Substitutions in a minibinder directed at a Hymenobacter CBM-cenC protein

The target was a CBM-cenC domain-containing protein from Hymenobacter, and the sequence used may represent one domain of it. The binding site consisted of several strands and neighbouring loops, with aromatic, aliphatic and charged side chains. The binder was a helical protein of 94 residues. No binding measurements were involved, and every structure and effect described here was predicted.

Target sequence: MNKLALSLLLLPGLAACSAGPGEGQWVGDYVTRSDFESVVGWGGDAASLTKERAHSGMYAVKVDAGREYGQTYDVAVGQAAVHPLKGLELNAWALLMGPQSTGSVVLQIVDTSNSGFRVVHTEQLNLADQIKDYKEWKPVSQRFTLPPDLKPEYRLRIYLWRNTASEPVYLDDLSVKALE

Starting binder sequence: QDLTEEELLELYLSLPLEHQLLMAYAQVAELRLEQAIQAAKAGRSETGMSAAEYKKLFKKQKKLNRKFYRDMEVASKKGKAAMDAAAAEYKAEQ

Predicted complex (target, then binder):
């Protein structure tokens, strides 16, 4: 960061500086965020979008015994953030219908280069680890440290997965930030 | 009989997203067993299983995955219903 950029950060109107704690906070840009009312950048099973329940708007993504995967975000690592991707912070709202709503939000990095198909890295936010109140929307949050030297051509995928759930799982208002 | 690395990549890229995710999960299952073998060799087995016991599970998982890849390659030439059946069979065998 050069001195000119630092001077611009001191201008009036920098709301983040007035709203939070000091320099110890994470500063990051969004990789993706979705209220699932618009699914630009997301693909896969459109039938996983449901009006049965939503945290905001009319739609959420649902998985259950009959639907293993939700809508899936897919981006090149080099397109996910303006800086080398060192970590991710995931925030979302989830609705678990019962203690068997043992679904996960999966983050996965895949290499599909000339060396073949290979999963480079995977992370899960196990929703039942954070949510013990059922039939109501609850916030979840997880930070992930990523391996060093991820290549820009790797594919980053993010999706709701049924995993071991035998009861429904809903997800809405997902955000993923790149961490420096 | 087994697909080469290049054939496996070609299959993966040709599949609908849901089946790509299942192929990725198949690799994660192998990766986690491989990691469990290494942890057991280092005296850090979370389950108390030995490295030899994990190696047996790893070999079984690799065999299941290779069958799944072959079945899915055949199914991908037949259409969605065949691919869904191959995926369902693999999931049932887990």
């Amino acid at each position: 960061m050069n001195k000119l950029a630092l001077s611009l950060l001191l201008l009036p109107g920098l709301a983040a500086c007035s709203a939070g704690p000091g320099e110890g906070q994470w500063v990051g840009d969004y990789v993706t965020r979705s209220d699932f009312e618009s699914v630009v950048g997301w693909g896969g099973d459109a039938a996983s979008l449901t009006k049965e329940r939503a945290h905001s708007g009319m739609y959420a993504v649902k998985v259950d015994a009959g639907r293993e995967y939700g809508q899936t975000y897919d981006v090149a690592v080099g397109q996910a953030a303006v800086h080398p991707l060192k970590g991710l912070e995931l925030n979302a709202w989830a609705l678990l219908m019962g203690p068997q709503s043992t679904g996960s939000v999966v983050l996965q990095i895949v290499d599909t280069s000339n060396s073949g198909f290979r999963v480079v890295h995977t992370e899960q936010l196990n929703l039942a680890d954070q949510i013990k109140d059922y039939k109501e929307w609850k916030p979840v949050s997880q930070r992930f440290t990523l391996p060093p030297d991820l290549k820009p051509e790797y594919r980053l995928r993010i999706y709701l997965w049924r995993n071991t759930a035998s009861e429904p799982v809903y997800l809405d208002d997902l955000s993923v930030k790149a961490l420096e | 009989q087994d697909l080469t690395e290049e054939e496996l990549l070609e299959l993966y890229l040709s599949l609908p997203l849901e089946h790509q995710l299942l192929m990725a999960y198949a690799q994660v299952a192998e990766l986690r067993l491989e990691q469990a073998i290494q942890a057991a060799k280092a005296g850090r087995s979370e389950t108390g299983m030995s490295a030899a016991e994990y190696k047996k599970l790893f070999k079984k998982q690799k065999k299941l995955n290779r069958k799944f890849y072959r079945d899915m390659e055949v199914a991908s030439k037949k259409g969605k219903a065949a691919m869904d059946a191959a995926a369902a069979e693999y999931k049932a065998e887990q």

In the starting design, Leu9, Tyr12 and Leu13 of binder helix 1 lay against the target loop running from Thr112 to Phe117. Helix 2 supplied most of the remaining interface, from Leu17 beside target Gly44 and Thr72 to Val28 beside target Val119 and Thr122. Binder Tyr12 and Gln20 hydrogen-bonded to target Arg157, and binder Gln27 to the backbone of target Phe117 and Val119. From helix 4, Lys91 formed a salt bridge with target Glu68. Each mutant was made from the best design so far and compared with it.

The first mutant carried L17I in helix 2 and was predicted to enhance binding. Leucine had packed against target Gly44 and Thr72, and isoleucine kept those contacts while also reaching Gly43. The binder shifted on the target, and its Glu6 gained a hydrogen bond to target Ser115, backbone to backbone. Glycines leave a loop's main chain exposed, and a side chain that branches close to the helix may have fitted that surface better, although the shift could also have contributed. L17I was carried forward.

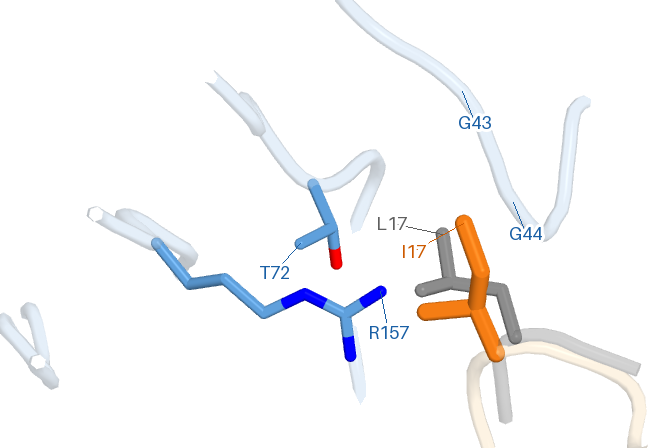
L17I is shown with target Gly43, Gly44, Thr72 and Arg157, with the old side chain in gray, the new one in orange and the target residues in blue. The close-ups each come from a single predicted structure, whose polar contacts are dashed; only those that persist from model to model count as bonds in the text.

The E18V mutant was set against the best design so far, and its predicted binding was far inferior. Glu18, in helix 2, had packed against target Tyr69, and with valine the binder could no longer be placed reliably. Valine is shorter than glutamate and less favorable in a helix, so lost reach or a less stable helix may have been responsible. Glu18 was retained.

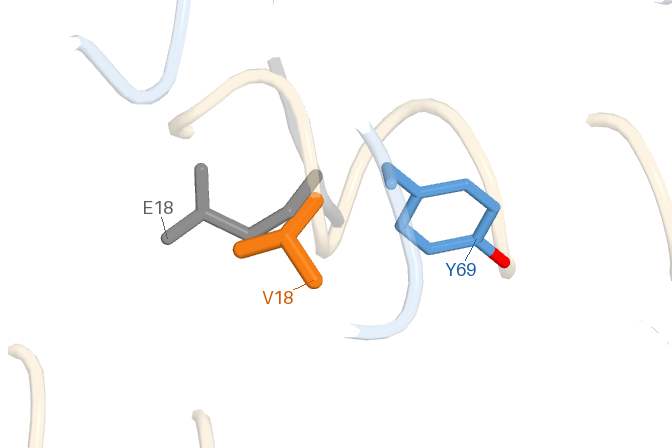
E18V is laid onto the earlier design's pose beside target Tyr69.

With L22S, also in helix 2, the binder ranked far below the best design so far in predicted binding. Leu22 had only grazed target Tyr69, yet the serine mutant had no well-defined bound position. So slight a contact did not explain so large a loss. The substitution was set aside.

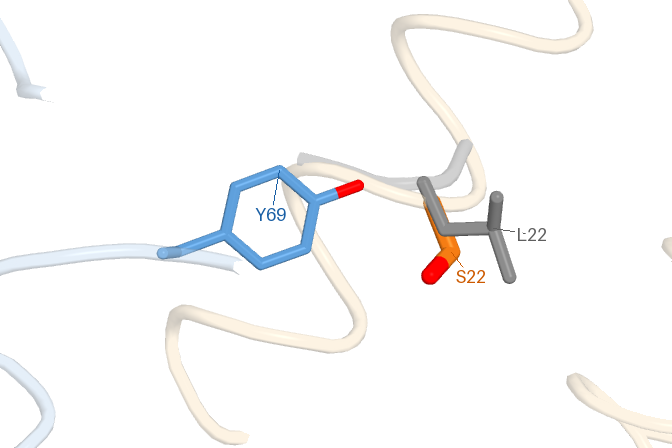
L22S is superimposed on the earlier design's pose next to target Tyr69.

Due to Q20K, the modelled interaction was severely undermined. Gln20, in helix 2, had hydrogen-bonded to target Arg157, and no dependable complex was obtained with lysine. A glutamine amide can accept a hydrogen bond from arginine, whereas lysine cannot and brings a positive charge of its own. The lost bond and the repulsion offered a plausible explanation, and Gln20 was kept.

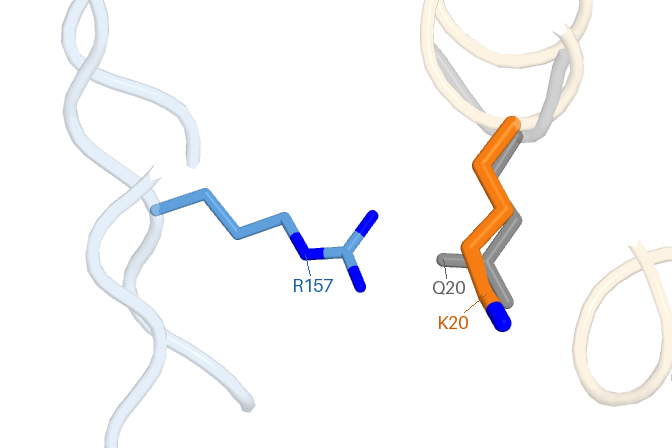
Q20K is drawn on the earlier design's pose with target Arg157.

The next mutant combined L9V, Y12M and E18L, and its predicted affinity sank far below that of the best design so far. In helix 1, Leu9 had rested on target Thr112, Ser115, Gly116 and Phe117, while Tyr12 had packed against Thr112 and Phe117 and hydrogen-bonded to Arg157. In helix 2, Glu18 had contacted target Tyr69. The mutant could not be positioned with confidence. Valine has less reach than leucine, methionine lacks the ring and hydroxyl of tyrosine, and leucine lacks the charge of glutamate, but these effects could not be separated. None of the substitutions was kept.

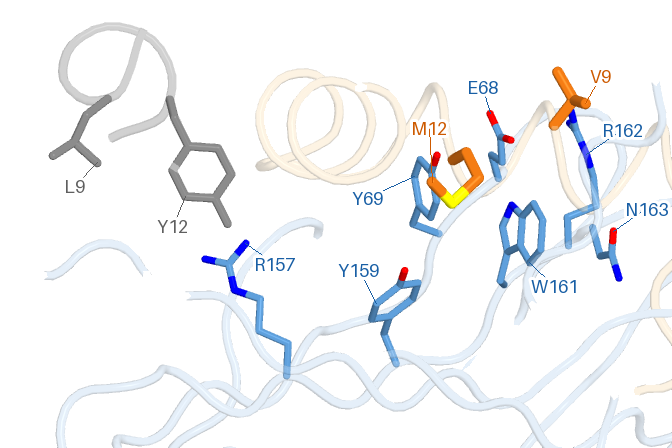
L9V and Y12M are laid onto the earlier design's pose, with target residues including Glu68, Tyr69, Arg157, Tyr159 and Trp161.

For A24G, the prediction was a large reduction in binding. Ala24, in helix 2, had made only light contact with target Gln108, Phe117 and Val119, and the glycine mutant gave no reliable binding arrangement. Glycine makes the backbone more flexible and tends to destabilize helices, so it may have loosened the helix that carried most of the interface. Alanine stayed in place.

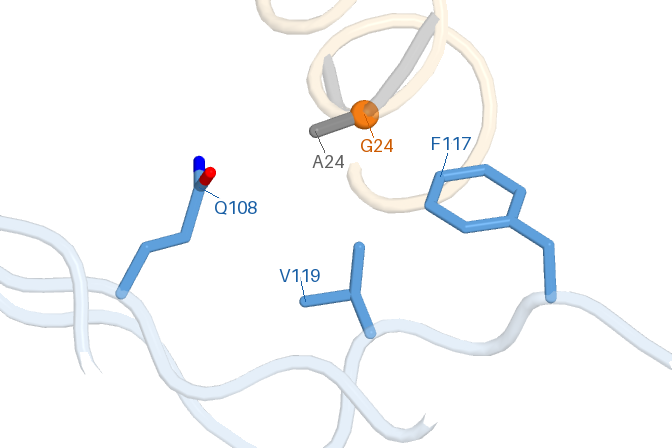
A24G is overlaid on the earlier design's pose near target Gln108, Phe117 and Val119.

When the E5K mutant was compared with the best design so far, its computed binding was about the same. Glutamate and lysine at this helix 1 position both only brushed target Ser115 and Gly116, which may explain why the charge reversal was tolerated. The backbone hydrogen bond between binder Glu6 and target Ser115 disappeared without evident cost, suggesting that it was not essential. E5K was not adopted.

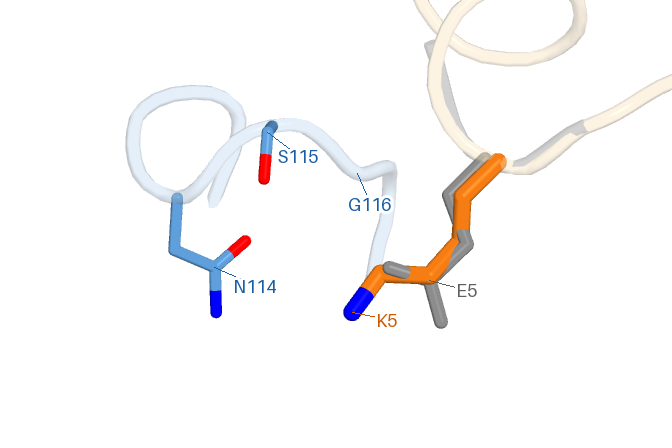
E5K is shown beside target Asn114, Ser115 and Gly116.

With K91L, the design was expected to rank far below the best design so far as a binder. Lys91 had linked helix 4 to target Glu68 through a salt bridge, and the leucine mutant had no convincing placement on the target. An uncharged side chain cannot replace that pairing, so the salt bridge may have been an important anchor outside the two main contact helices. Lys91 was retained.

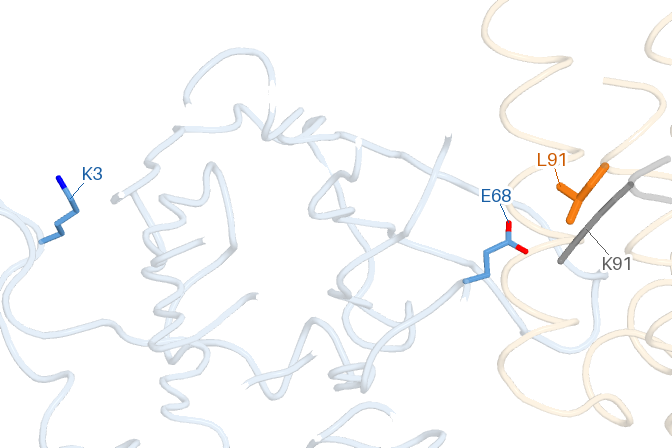
K91L is shown with target Lys3 and Glu68.

Due to Y25H, the predicted interaction was greatly reinforced. In the best design so far, Tyr25 of helix 2 had packed among target Tyr69, Tyr159 and Trp161 and hydrogen-bonded to Tyr159. Histidine kept the hydrogen bond and the packing against Tyr69 and Trp161, but no longer packed against Tyr159, and the binder shifted. Its ring may have allowed a better hydrogen-bonding geometry within this aromatic cluster, although the contacts alone did not account for the size of the gain. Y25H was carried forward with L17I.

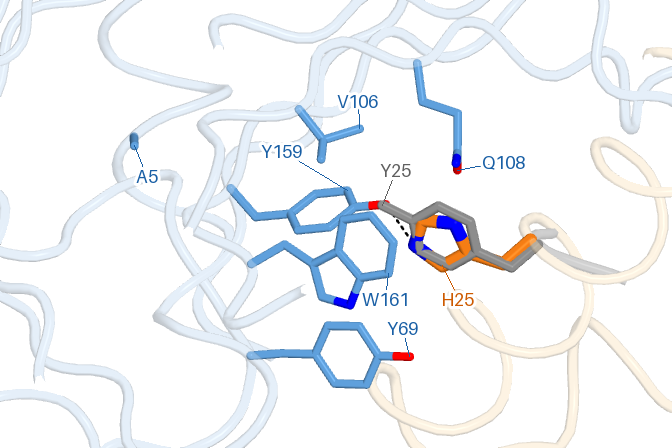
Y25H is shown among target residues including Tyr69, Val106, Gln108, Tyr159 and Trp161.

The computed affinity of the A24L mutant fell below that of the best design so far. Where alanine had scarcely met target Gln108, Phe117 and Val119, leucine packed against all of them and against Val110. More contact therefore did not make a better design. The branched side chain may have fitted awkwardly or covered the polar amide of Gln108, but the contacts did not establish a cause. The substitution was dropped.

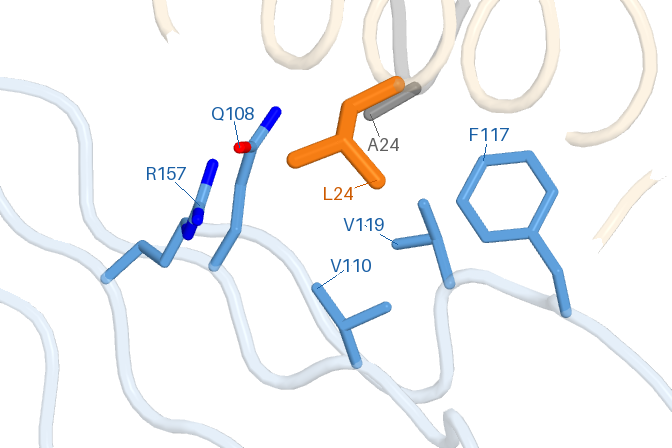
A24L is shown with target Gln108, Val110, Phe117, Val119 and Arg157.

A24F, at the same position, was predicted to leave binding essentially unchanged. Phenylalanine packed against target Gln108, Val110, Val119 and Thr122, and binder His25 gained contact with target Val106. However, binder Gln27 lost its hydrogen bonds to the backbone of target Phe117 and Val119, along with its packing against Arg118. The new packing and the lost polar contacts may have roughly cancelled. Ala24 was kept.

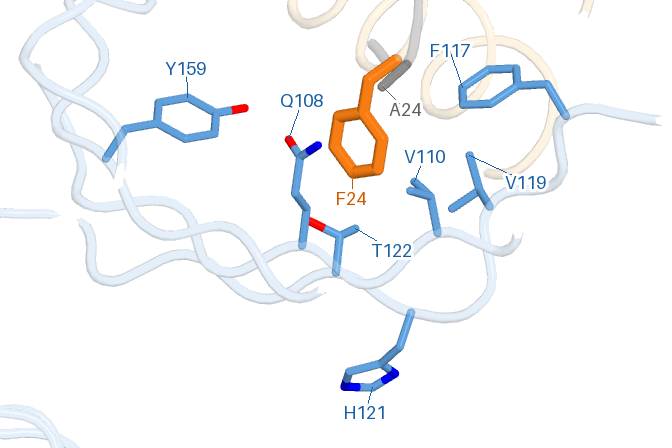
A24F is shown with target residues including Gln108, Val110, Phe117, Val119 and Thr122.

A mutant combining L8E, L22S and H25W was set against the best design so far, and its predicted binding was superior. In helix 1, Leu8 had made no consistent target contact, whereas Glu8 packed against target Phe117. In helix 2, Ser22 replaced a glancing contact with target Tyr69 by a hydrogen bond. Trp25 preserved the packing against target Tyr69 and Trp161 and the hydrogen bond to Tyr159, and it extended to Val106, Thr122 and Gln124. Binder Leu9 lost contact with target Ser115, and binder Val28 with target Thr122.

Tryptophan combines a broad ring with a hydrogen-bond donor, which plausibly suited these strands, but no single substitution could be credited. L22S alone had been strongly unfavorable when position 25 was tyrosine, so its effect appeared to depend on the rest of the design. All three substitutions were carried forward alongside L17I.

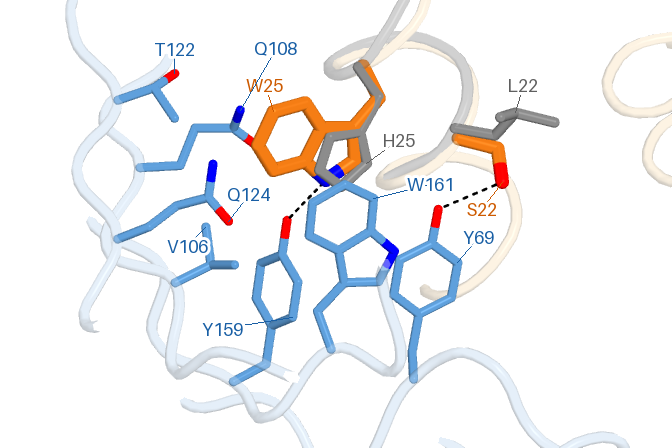
H25W and L22S are shown with target Tyr69, Val106, Gln108, Thr122, Gln124, Tyr159 and Trp161.

With A24R, the binder was predicted to rank far below the best design so far. Alanine had still sat lightly against target Gln108, Phe117 and Val119, and arginine left the binder without a clear bound position. Bulk alone seemed an unlikely cause, since phenylalanine had been tolerated in the preceding design. More probably, this largely nonpolar patch could not accommodate a buried charge. A24R was not kept.

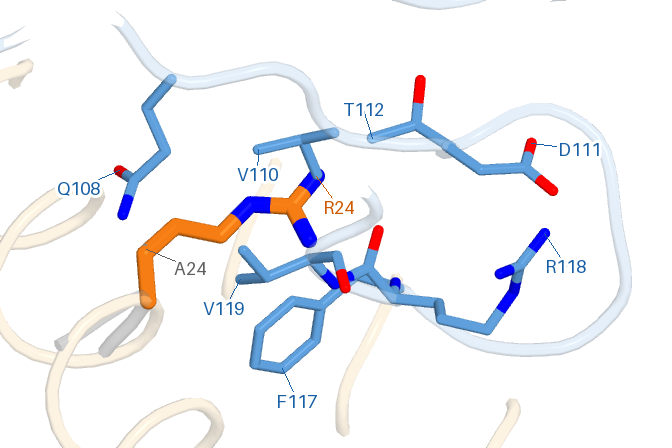
A24R is laid onto the earlier design's pose among target residues including Gln108, Val110, Phe117, Arg118 and Val119.

Due to E5R, the computed interaction was greatly weakened. Arginine, like glutamate, only skimmed target Ser115 and Gly116, but the binder shifted and its Glu18 lost contact with target Tyr69. The local contacts did not explain the result, and neither did charge reversal alone, because lysine had been neutral in an earlier design. Either arginine itself or the intervening substitutions may have made the difference. Glu5 was retained.

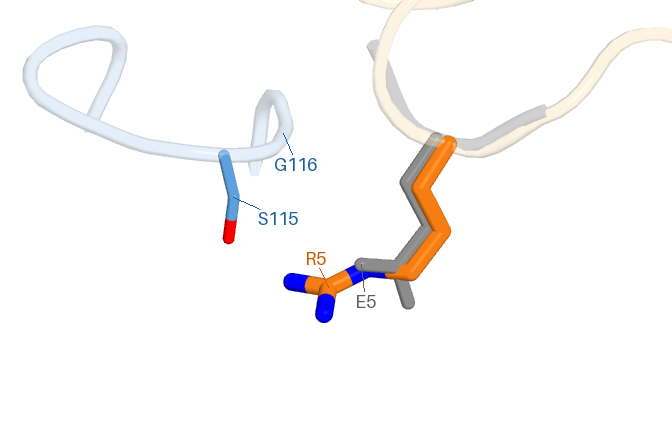
E5R is shown next to target Ser115 and Gly116.

The expected affinity of the Y12E mutant dropped far below that of the best design so far. Tyr12 had packed against target Thr112 and Phe117 while hydrogen-bonding to Arg157, and no trustworthy complex emerged with glutamate. Although glutamate could in principle pair with arginine, it is shorter than tyrosine and offers no ring to the loop. The result suggested that a polar partner for Arg157 was not enough at this position, and Tyr12 was kept.

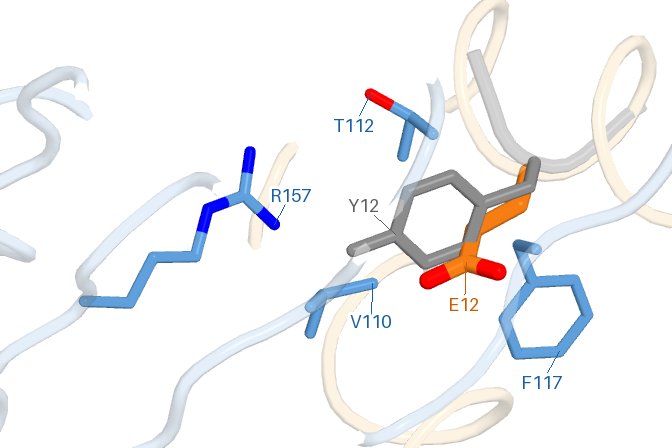
Y12E is superimposed on the earlier design's pose with target Val110, Thr112, Phe117 and Arg157.

S22M, A24K and R32Y were examined together, and the prediction was a large reduction in binding. Among these helix 2 residues, Ser22 had hydrogen-bonded to target Tyr69, Ala24 had lightly touched Gln108, Phe117 and Val119, and Arg32 had just reached Gln124. The mutant could not be placed reliably. Methionine removed the serine hydroxyl, and lysine put a charge where arginine had fared poorly, but the loss could not be assigned to any one substitution. None was adopted.

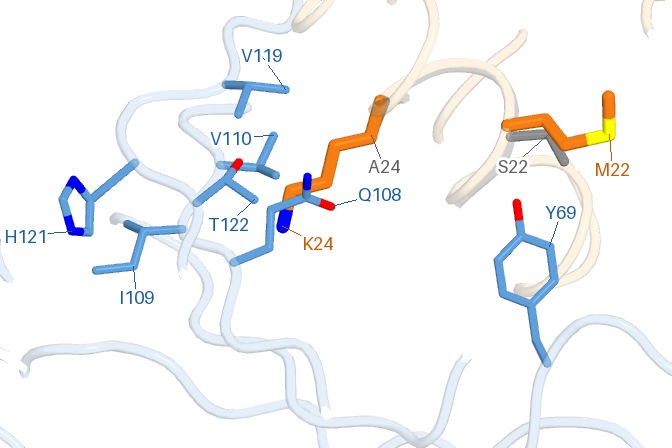
A24K and S22M are drawn on the earlier design's pose, with target residues including Tyr69, Gln108, Val110, Val119 and Thr122.

The best design overall differed from the start by L8E, L17I, L22S and Y25W. Its predicted binding was far better than that of the starting design, and its interface was modelled with confidence.

Final binder sequence: QDLTEEEELELYLSLPIEHQLSMAWAQVAELRLEQAIQAAKAGRSETGMSAAEYKKLFKKQKKLNRKFYRDMEVASKKGKAAMDAAAAEYKAEQ

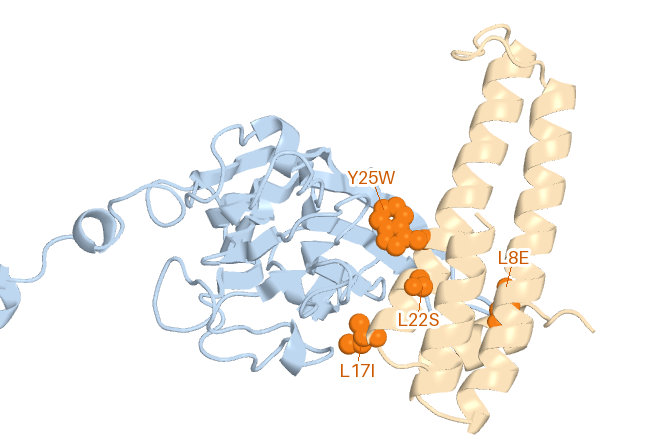
The whole final complex is shown with the target in pale blue, the binder in pale orange and the side chains that differ from the start as orange spheres.

Taken together, the predictions favored a binder that engaged both the target's Thr112 to Phe117 loop and its aromatic cluster of Tyr69, Tyr159 and Trp161. Binder position 25 called for a ring able to hydrogen-bond to target Tyr159: histidine did far better than tyrosine, and tryptophan did better again when accompanied by Glu8 and Ser22. Isoleucine was preferred to leucine at position 17, against target Gly43 and Gly44. The predictions also favored keeping binder Tyr12 and Gln20 as partners for target Arg157, Glu18 against target Tyr69, and Lys91 opposite target Glu68. Binder Leu9, Leu13, Leu21, Met23 and Val28 supplied nonpolar packing, and Gln27 bonded to the target backbone, although none of these was varied alone.

At binder position 24, nothing tried improved on alanine: phenylalanine matched it, leucine was worse, and glycine and arginine were far worse. The predictions also argued against a positive charge at position 20, glutamate in place of the ring at 12, valine at 18, arginine at 5, serine introduced by itself at 22, and removal of the salt bridge at 91.